The binder covers a patch of an Actinomycetes HTH hxlR-type domain-containing protein where helices, a loop and two strand residues meet. This surface mixes acidic side chains with hydrophobic and basic ones.

Target sequence: MRDQVDRTEQNCPTELAVEIIGGKWKLMILDHLADGIHRFGELHRALPPVTPRMLTRQLRELEDDGLVLRTAYPEVPPKVEYSLTELGRTLEPLLIGLRSWGELYRGRYAEVRAEATAVRPVS

Starting binder, a nanobody: QVQLVESGGGLVQAGGSLRLSCAASGFTSSDYHMAWFRRAPGKEREFVAAITSFLGRTYYTDSVKGRFTISRDHAKNTVSLQMNSLRPEDTAVYYCARGRRWYPGRLELEVDYWGQGTRVTVSA

This is the structural model for those sequences.
């Protein structure tokens, strides 16, 4: 039975977080939704080269995990909007940290690439 | 009491610069999306620039990109608009605005509070 595997995953909070929000697309979706309300097409244009099928799956998983709210309005044609839930908004400090670290790393990128091309002395 | 008080408007020659300031009171400005709108004589109010709550991303209407910069000072609870390379067509009353619902895909803010505005006149 897989109960111990489930308990092991629950006993490692970092592993759970990666399982729920991990991957390029989910973090990028959450980052955009933290800024405001989007329709599907607006998210798709903001996230090249994600396919529509992949974006649909990512949004569904985020909705199922309680982080994204999908609101459908009874109009013709129907208007569907995506936003963060209250739980989803608790990720905002993490998203700030992620952005800050990405900017820090970008500033160091030239140094990292220069080391990769350097001839190192070997003993 | 929620208040938005704009300042920094005035008369400036084309090619010049102005810095508008919006002092927010009665709320924390970083909890809301903040924006500048403008109304030129005989025209409808139009979106100029926004800075989002929390992440502080900035958005601009096309006619001001590269010339205007919106920023937020958390310590002073103010939002500013640095306007460079001003043109006569930038002449307008500029309004500070706040809202909770922002639609970045079409540069739309559902405004729940407006400032009274500050006049900017750019002479040829």
């Amino acid at each position: 039975m897989r109960d111990q595997v489930d308990r092991t995953e629950q006993n490692c909070p970092t592993e759970l977080a990666v399982e729920i929000i991990g991957g390029k697309w989910k973090l990028m979706i959450l980052d955009h939704l933290a800024d405001g309300i989007h329709r599907f097409g607006e998210l798709h244009r903001a996230l090249p080269p994600v396919t529509p099928r992949m974006l649909t799956r990512q949004l569904r998983e985020l909705e199922d995990d309680g982080l994204v709210l999908r609101t459908a309005y009874p109009e013709v044609p129907p208007k569907v909007e995506y936003s963060l839930t209250e739980l989803g908004r608790t990720l905002e400090p993490l998203l700030i940290g992620l952005r800050s670290w990405g900017e820090l790393y970008r500033g160091r990128y030239a140094e990292v690439r220069a080391e990769a091309t350097a001839v190192r002395p070997v003993s | 009491q929620v208040q938005l008080v704009e300042s920094g408007g005035g008369l400036v020659q084309a090619g010049g610069s102005l810095r508008l300031s919006c002092a927010a009171s009665g709320f924390t400005s970083s909890d809301y999306h903040m924006a500048w709108f403008r109304r030129a004589p005989g025209k409808e109010r139009e979106f100029v620039a926004a800075i989002t709550s929390f992440l502080g991303r900035t958005y601009y209407t096309d006619s001001v990109k590269g010339r205007f910069t919106i920023s937020r000072d958390h310590a002073k609870n103010t939002v500013s608009l640095q306007m460079n390379s001003l043109r006569p067509e930038d002449t307008a009353v500029y309004y500070c605005a706040r809202g909770r619902r922002w639609y970045p895909g079409r540069l739309e803010l559902e405004v729940d509070y407006w400032g009274q505005g500050t006049r900017v006149t750019v002479s040829a």

Numbering runs sequentially along each chain, not by an antibody scheme. Mutated positions 52–59 lie in the binder's CDR2 loop, and 101–108 in CDR3. None of these binders has been made or assayed; structures and outcomes alike are computed. Each round mutates the working design, the best so far.

Round 1. Binder Y59 grazes target D35, and binder P104 rests on target G36 and H38. Should Y59H with P104M be avoided?

Prediction: Yes, modelled binding drops. M104 keeps proline's contacts and adds a backbone hydrogen bond to target I37, but binder R101 and R106 lose their salt bridges to target E81 and E42. Removing the rigid proline may unsettle CDR3, though neither mutation is tested alone.

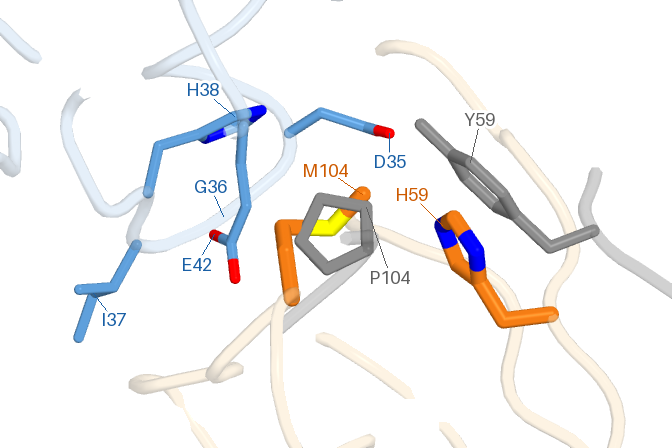
P104M and Y59H near target D35, G36, I37, H38 and E42, with old side chains gray, new ones orange and target residues blue. These views use one predicted model apiece and draw its polar contacts as dashes; the discussion ignores those that don't recur across predictions.

Round 2. Binder F54 lies against target E92, P93 and I96, while binder R106 pairs with target E42 near the like-charged R39. Would F54L with R106T disrupt binding?

Prediction: No, computed binding looks undisturbed, and the working design stays. L54 reaches only target E92, and T106 makes no lasting contact, so the lost interactions seem dispensable here.

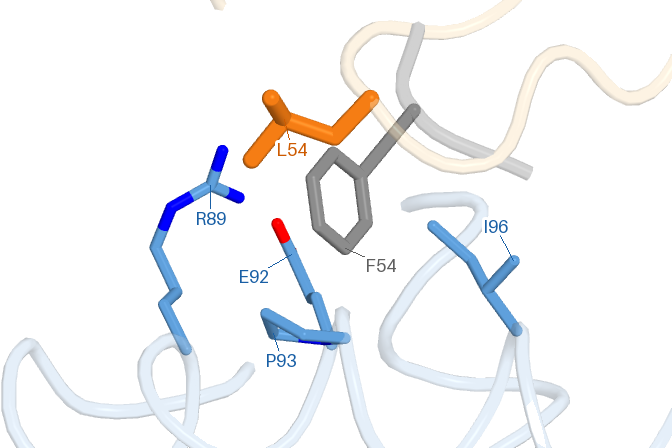
F54L beside target R89, E92, P93 and I96.

Round 3. Binder G56 has no stable contact. Binder R57 forms salt bridges with target D31 and D35 and a hydrogen bond with target H32. Is G56W with R57Y tolerated without loss of affinity?

Prediction: No, predicted affinity falls sharply. The variant cannot be placed reliably on the target. Either tryptophan's bulk or the loss of arginine's charge could be responsible.

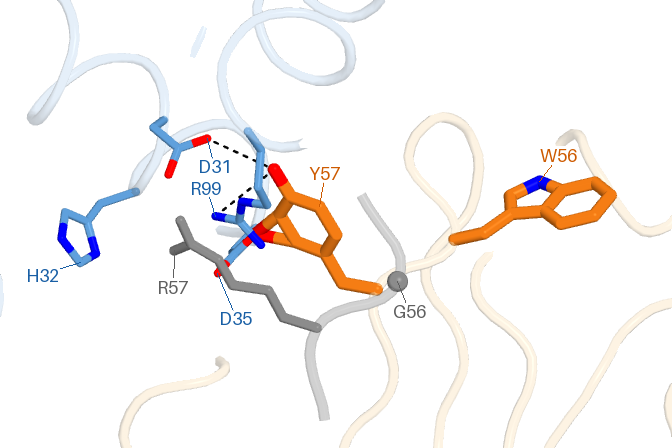
G56W and R57Y with target D31, H32, D35 and R99.

Round 4. Binder R57, the partner of target D31 and D35, now changes alone. Would R57Y hurt the binder's grip?

Prediction: Yes, it is expected to weaken binding greatly, again leaving no dependable pose. R57Y is enough to do this without G56W, probably because a neutral ring cannot replace a positive charge beside two carboxylates.

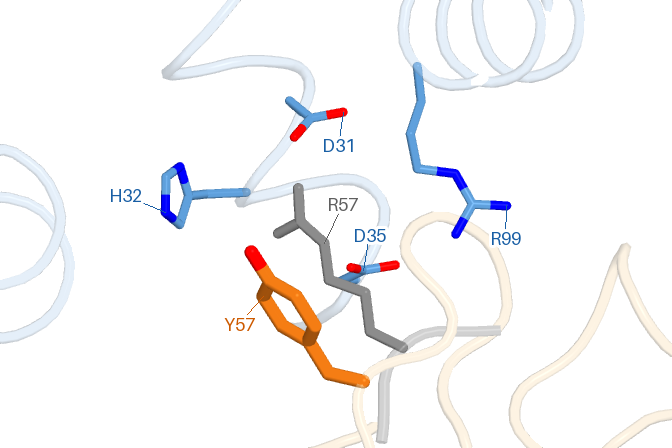
R57Y with target D31, H32, D35 and R99.

Round 5. The ring of binder F54 touches target E92, P93 and I96. Does F54L alone lose or gain affinity?

Prediction: Neither is expected, and it is not kept. Leucine touches only target E92. Binder Y59 gains a hydrogen bond to target D35, while binder R106 loses its salt bridge. The ring's wider reach apparently adds little.

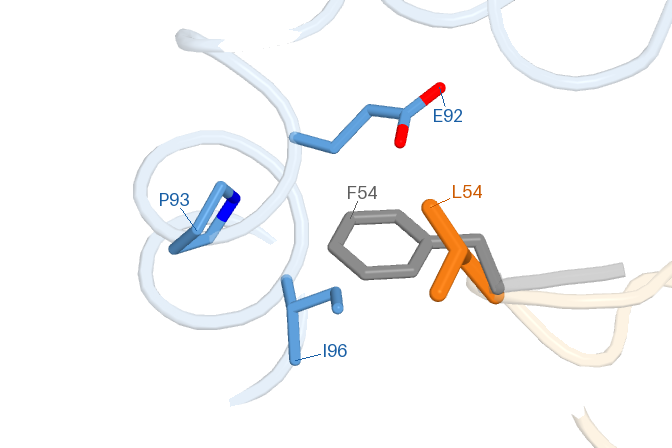
F54L beside target E92, P93 and I96.

Round 6. Binder T52 sits against target D35 and hydrogen-bonds to it, and binder F54 still spans target E92, P93 and I96. Does T52S with F54L sacrifice binding strength?

Prediction: No, modelled strength is preserved, though the pair is not adopted. Serine keeps both interactions with target D35, and L54 again touches just E92. Threonine's methyl group appears unnecessary.

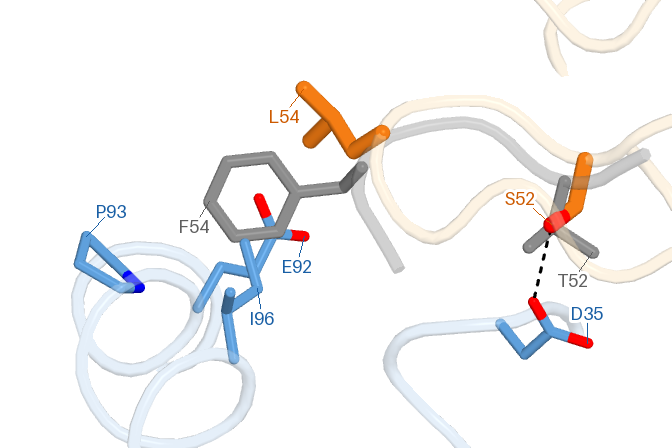
T52S and F54L with target D35, E92, P93 and I96.

Round 7. Binder T52 hydrogen-bonds to target D35, and binder W102 to target I37, backbone to backbone. Should T52N with W102F be avoided?

Prediction: Yes, computed binding drops steeply, and no trustworthy pose emerges. Asparagine may fit poorly where a short hydroxyl side chain does, or phenylalanine may not replace the larger indole; the pair cannot distinguish these.

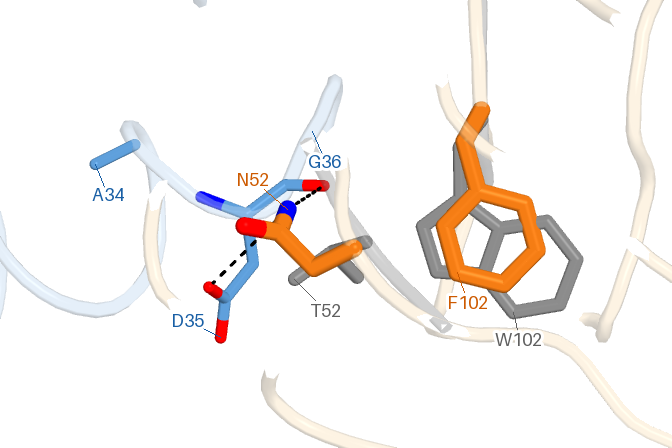
T52N and W102F near target A34, D35 and G36.

Round 8. Binder Y59 only brushes target D35, and binder R106 bridges to target E42 beside R39. Would Y59H with R106D disrupt binding?

Prediction: No, it enhances predicted binding, and both mutations enter the working design. H59 settles against target D35, binder L55 gains contact with target E92 and P93, and binder R57 hydrogen-bonds to the backbone of target D31. D106 sits near the like-charged target E42, which hardly explains a gain. A closer CDR2 fit may, but neither mutation can take the credit alone.

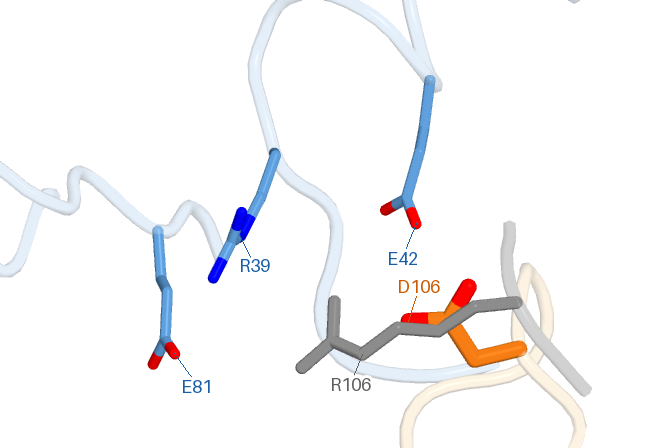
R106D with target R39, E42 and E81.

Round 9. Binder G105 scarcely reaches target E42. Is G105A tolerated without loss of affinity?

Prediction: Yes, modelled affinity even improves, and A105 is carried forward. Alanine rests against target E42. Its methyl group probably fills a small gap and may also stiffen the loop.

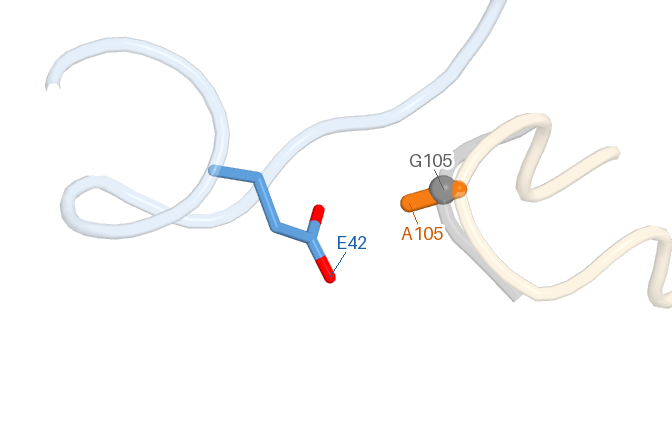
G105A beside target E42.

Round 10. Binder L55 lies on target E92, P93 and I96, while binder E108 has no lasting contact. Would L55T with E108K hurt the binder's grip?

Prediction: No, computed binding holds steady, and the working design is unchanged. T55 keeps target E92 and hydrogen-bonds to the backbone of A34, binder F54 picks up target R89 and T90, and K108 stays unengaged. The new contacts may offset the lost hydrophobic ones.

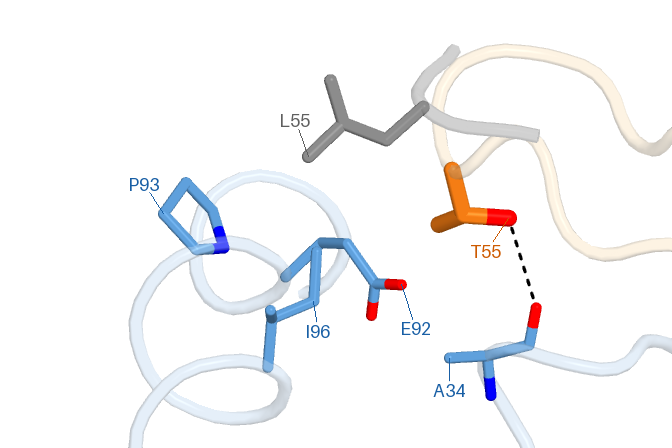
L55T with target A34, E92, P93 and I96.

Round 11. Binder W102 hydrogen-bonds to the target backbone at D35 and I37. Does W102T sacrifice binding strength?

Prediction: Yes, a great deal of predicted strength is lost, along with any reliable pose. Threonine could in principle keep the backbone-to-backbone bond, so the indole itself seems to matter, perhaps by holding CDR3 in shape.

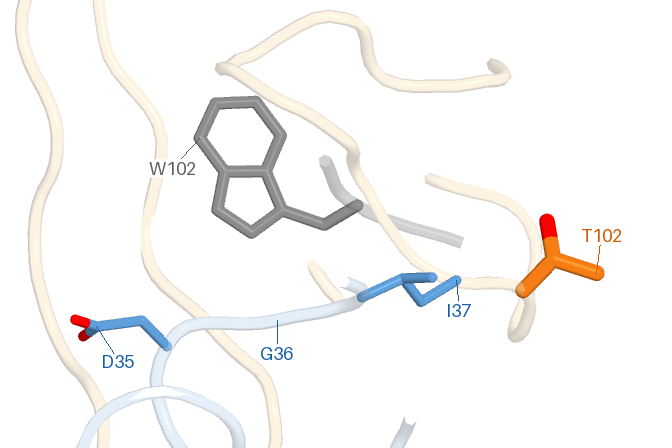
W102T, laid onto the earlier design's pose, with target D35, G36 and I37.

Round 12. Binder H59 rests on target D35. Binder Y103 lies against target I37 and E81, hydrogen-bonding to the latter. Should H59Y with Y103S be avoided?

Prediction: Yes, expected binding falls a long way, and the binder's placement becomes uncertain. The starting design docks with Y59, so suspicion falls on the missing ring at 103, although this pair does not isolate it.

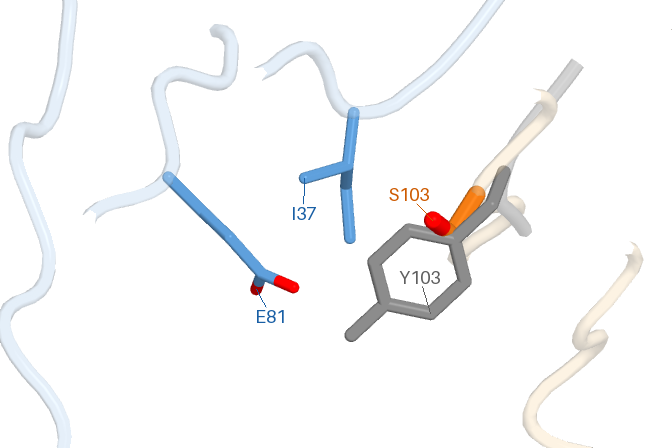
Y103S beside target I37 and E81.

Round 13. Binder Y103, which spans target I37 and E81, now changes alone. Would Y103D disrupt binding?

Prediction: Yes, modelled binding is severely disrupted, with no credible pose. Like serine, aspartate probably cannot reproduce tyrosine's fit against both residues, and its charge may also repel target E81.

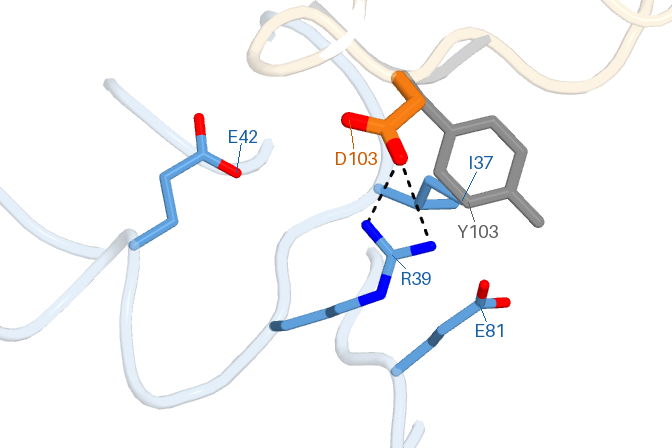
Y103D with target I37, R39, E42 and E81.

Round 14. Binder F54 now touches only target E92, and binder D106 sits near the acidic target E42. Is F54G with D106R tolerated without loss of affinity?

Prediction: Yes, computed affinity even improves, and both mutations are kept. R106 regains its salt bridge to target E42, while G54 just skims target A34 and E92. Binder L55 trades target P93 for A34, and binder H59 hydrogen-bonds to target D35, which loses its salt bridge with binder R57. The restored charge pair or a resettled CDR2 could account for the gain.

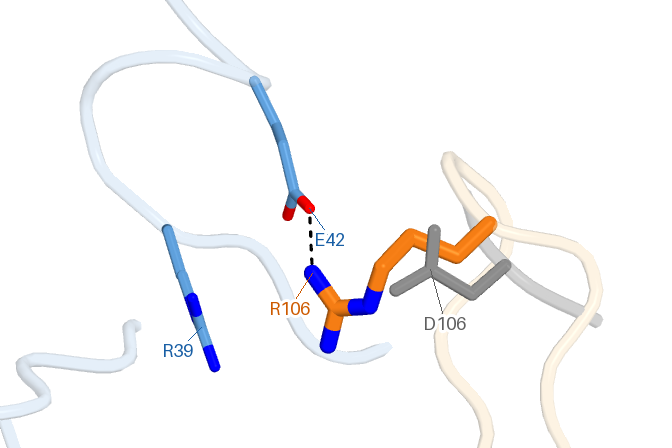
D106R beside target R39 and E42.

Round 15. Binder R106 pairs with target E42, close to the positive target R39. Would R106K hurt the binder's grip?

Prediction: No, binding is expected to hold steady, and R106 stays. Lysine makes only glancing contact with target E42. The salt bridge seems worth little overall, possibly because repulsion from target R39 offsets it.

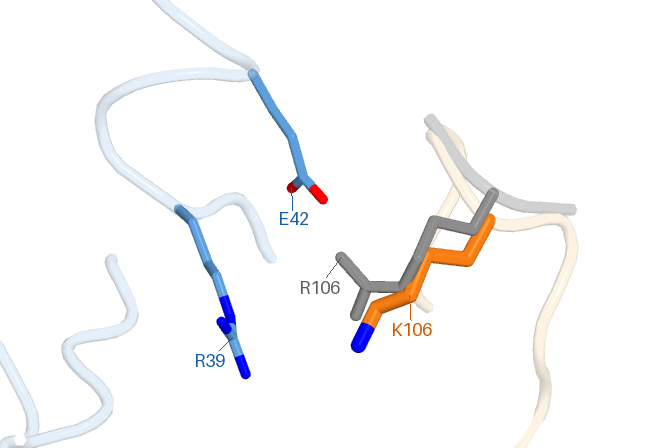
R106K beside target R39 and E42.

Round 16. Binder Y103 contacts target I37 and E81, and binder P104 covers target D35, G36 and H38. Does Y103F with P104G lose or gain affinity?

Prediction: It loses a large amount of predicted affinity. F103 retains only target I37, and G104 exchanges proline's packing for a backbone hydrogen bond to target D35. The missing hydroxyl, reduced packing and a floppier loop may all contribute.

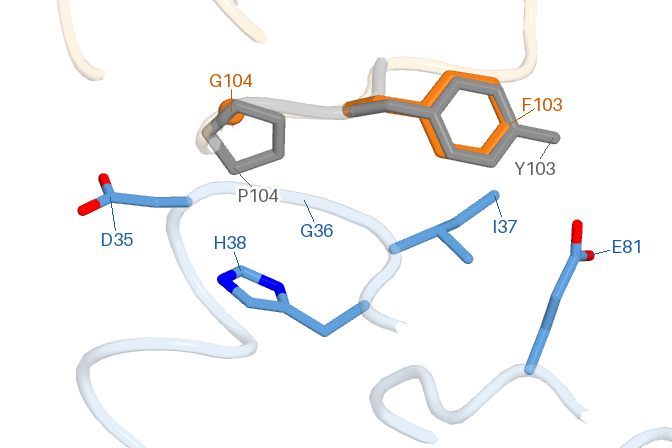
Y103F and P104G with target D35, G36, I37, H38 and E81.

Round 17. Binder L55 nestles against target A34, E92 and I96. Binder R101 touches target I37, hydrogen-bonds to Y73 and forms a salt bridge with E81. Does L55F with R101Y sacrifice binding strength?

Prediction: Yes, modelled strength declines. F55 swaps target A34 for P93, and Y101 keeps only target I37. Binder R57 gains salt bridges to target D35 and E92, but binder H59 loses its hydrogen bond. Losing R101's polar contacts is a plausible cause, though L55F may share the blame.

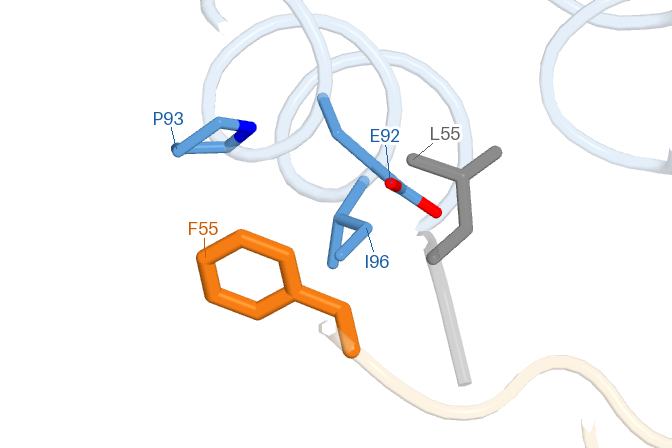
L55F with target E92, P93 and I96, the old binder laid onto the new pose.

Round 18. Binder G54 lightly touches target A34 and E92, while binder R57 pairs with target D31 and leans on D35. Should G54N with R57E be avoided?

Prediction: Yes, computed binding drops heavily. The pose shifts, E57 lies near the like-charged target D35, and binder L55 leaves target A34, E92 and I96. N54 makes new hydrogen bonds to target D31, D35 and R99, apparently without compensating. Charge reversal is the likelier cause, consistent with R57Y, but it is not isolated.

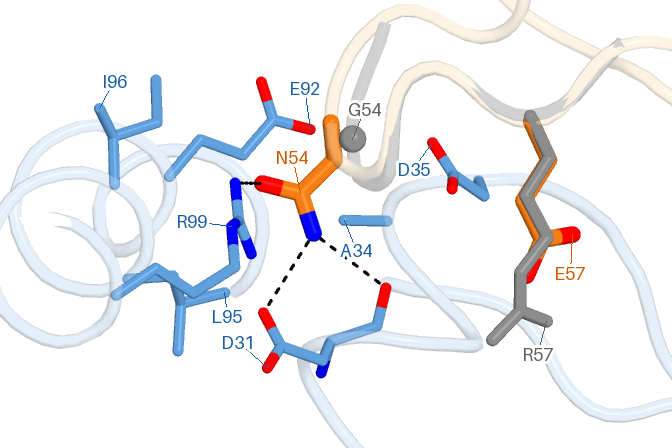
G54N and R57E with target D31, A34, D35, E92, I96 and R99, the old binder laid onto the new pose.

The best design overall comes from round 14 and is predicted to bind far better than the start. It carries F54G, Y59H and G105A, with position 106 back at arginine.

Final sequence: QVQLVESGGGLVQAGGSLRLSCAASGFTSSDYHMAWFRRAPGKEREFVAAITSGLGRTHYTDSVKGRFTISRDHAKNTVSLQMNSLRPEDTAVYYCARGRRWYPARLELEVDYWGQGTRVTVSA

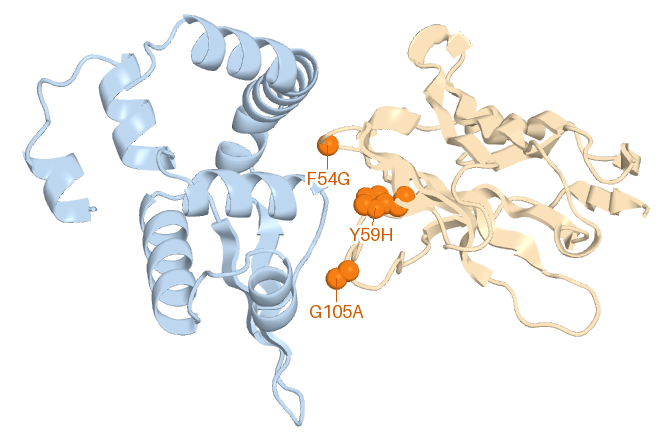
The whole final complex, with the target pale blue, the binder pale orange and side chains that differ from the start as orange spheres.

The predictions favor a binder that meets target D31 and D35 with a positive arginine at 57, supported by histidine at 59. In CDR3 they favor tryptophan at 102 along the target loop, tyrosine at 103 across target I37 and E81, and alanine at 105 against target E42, the only gain traced to a single mutation. Paired mutations also suggest keeping proline at 104 and arginine at 101, which reaches target Y73 and E81.

Other binder positions look more forgiving: 52 accepts serine, 54 needs no ring, 55 takes leucine or threonine near target A34 and E92, and 106 accommodates either charge or none. The predictions argue against removing or reversing the charge at 57, shrinking the aromatic side chains at 102 and 103, or counting on new hydrogen bonds to make up for lost packing and charge pairing at the core of the interface.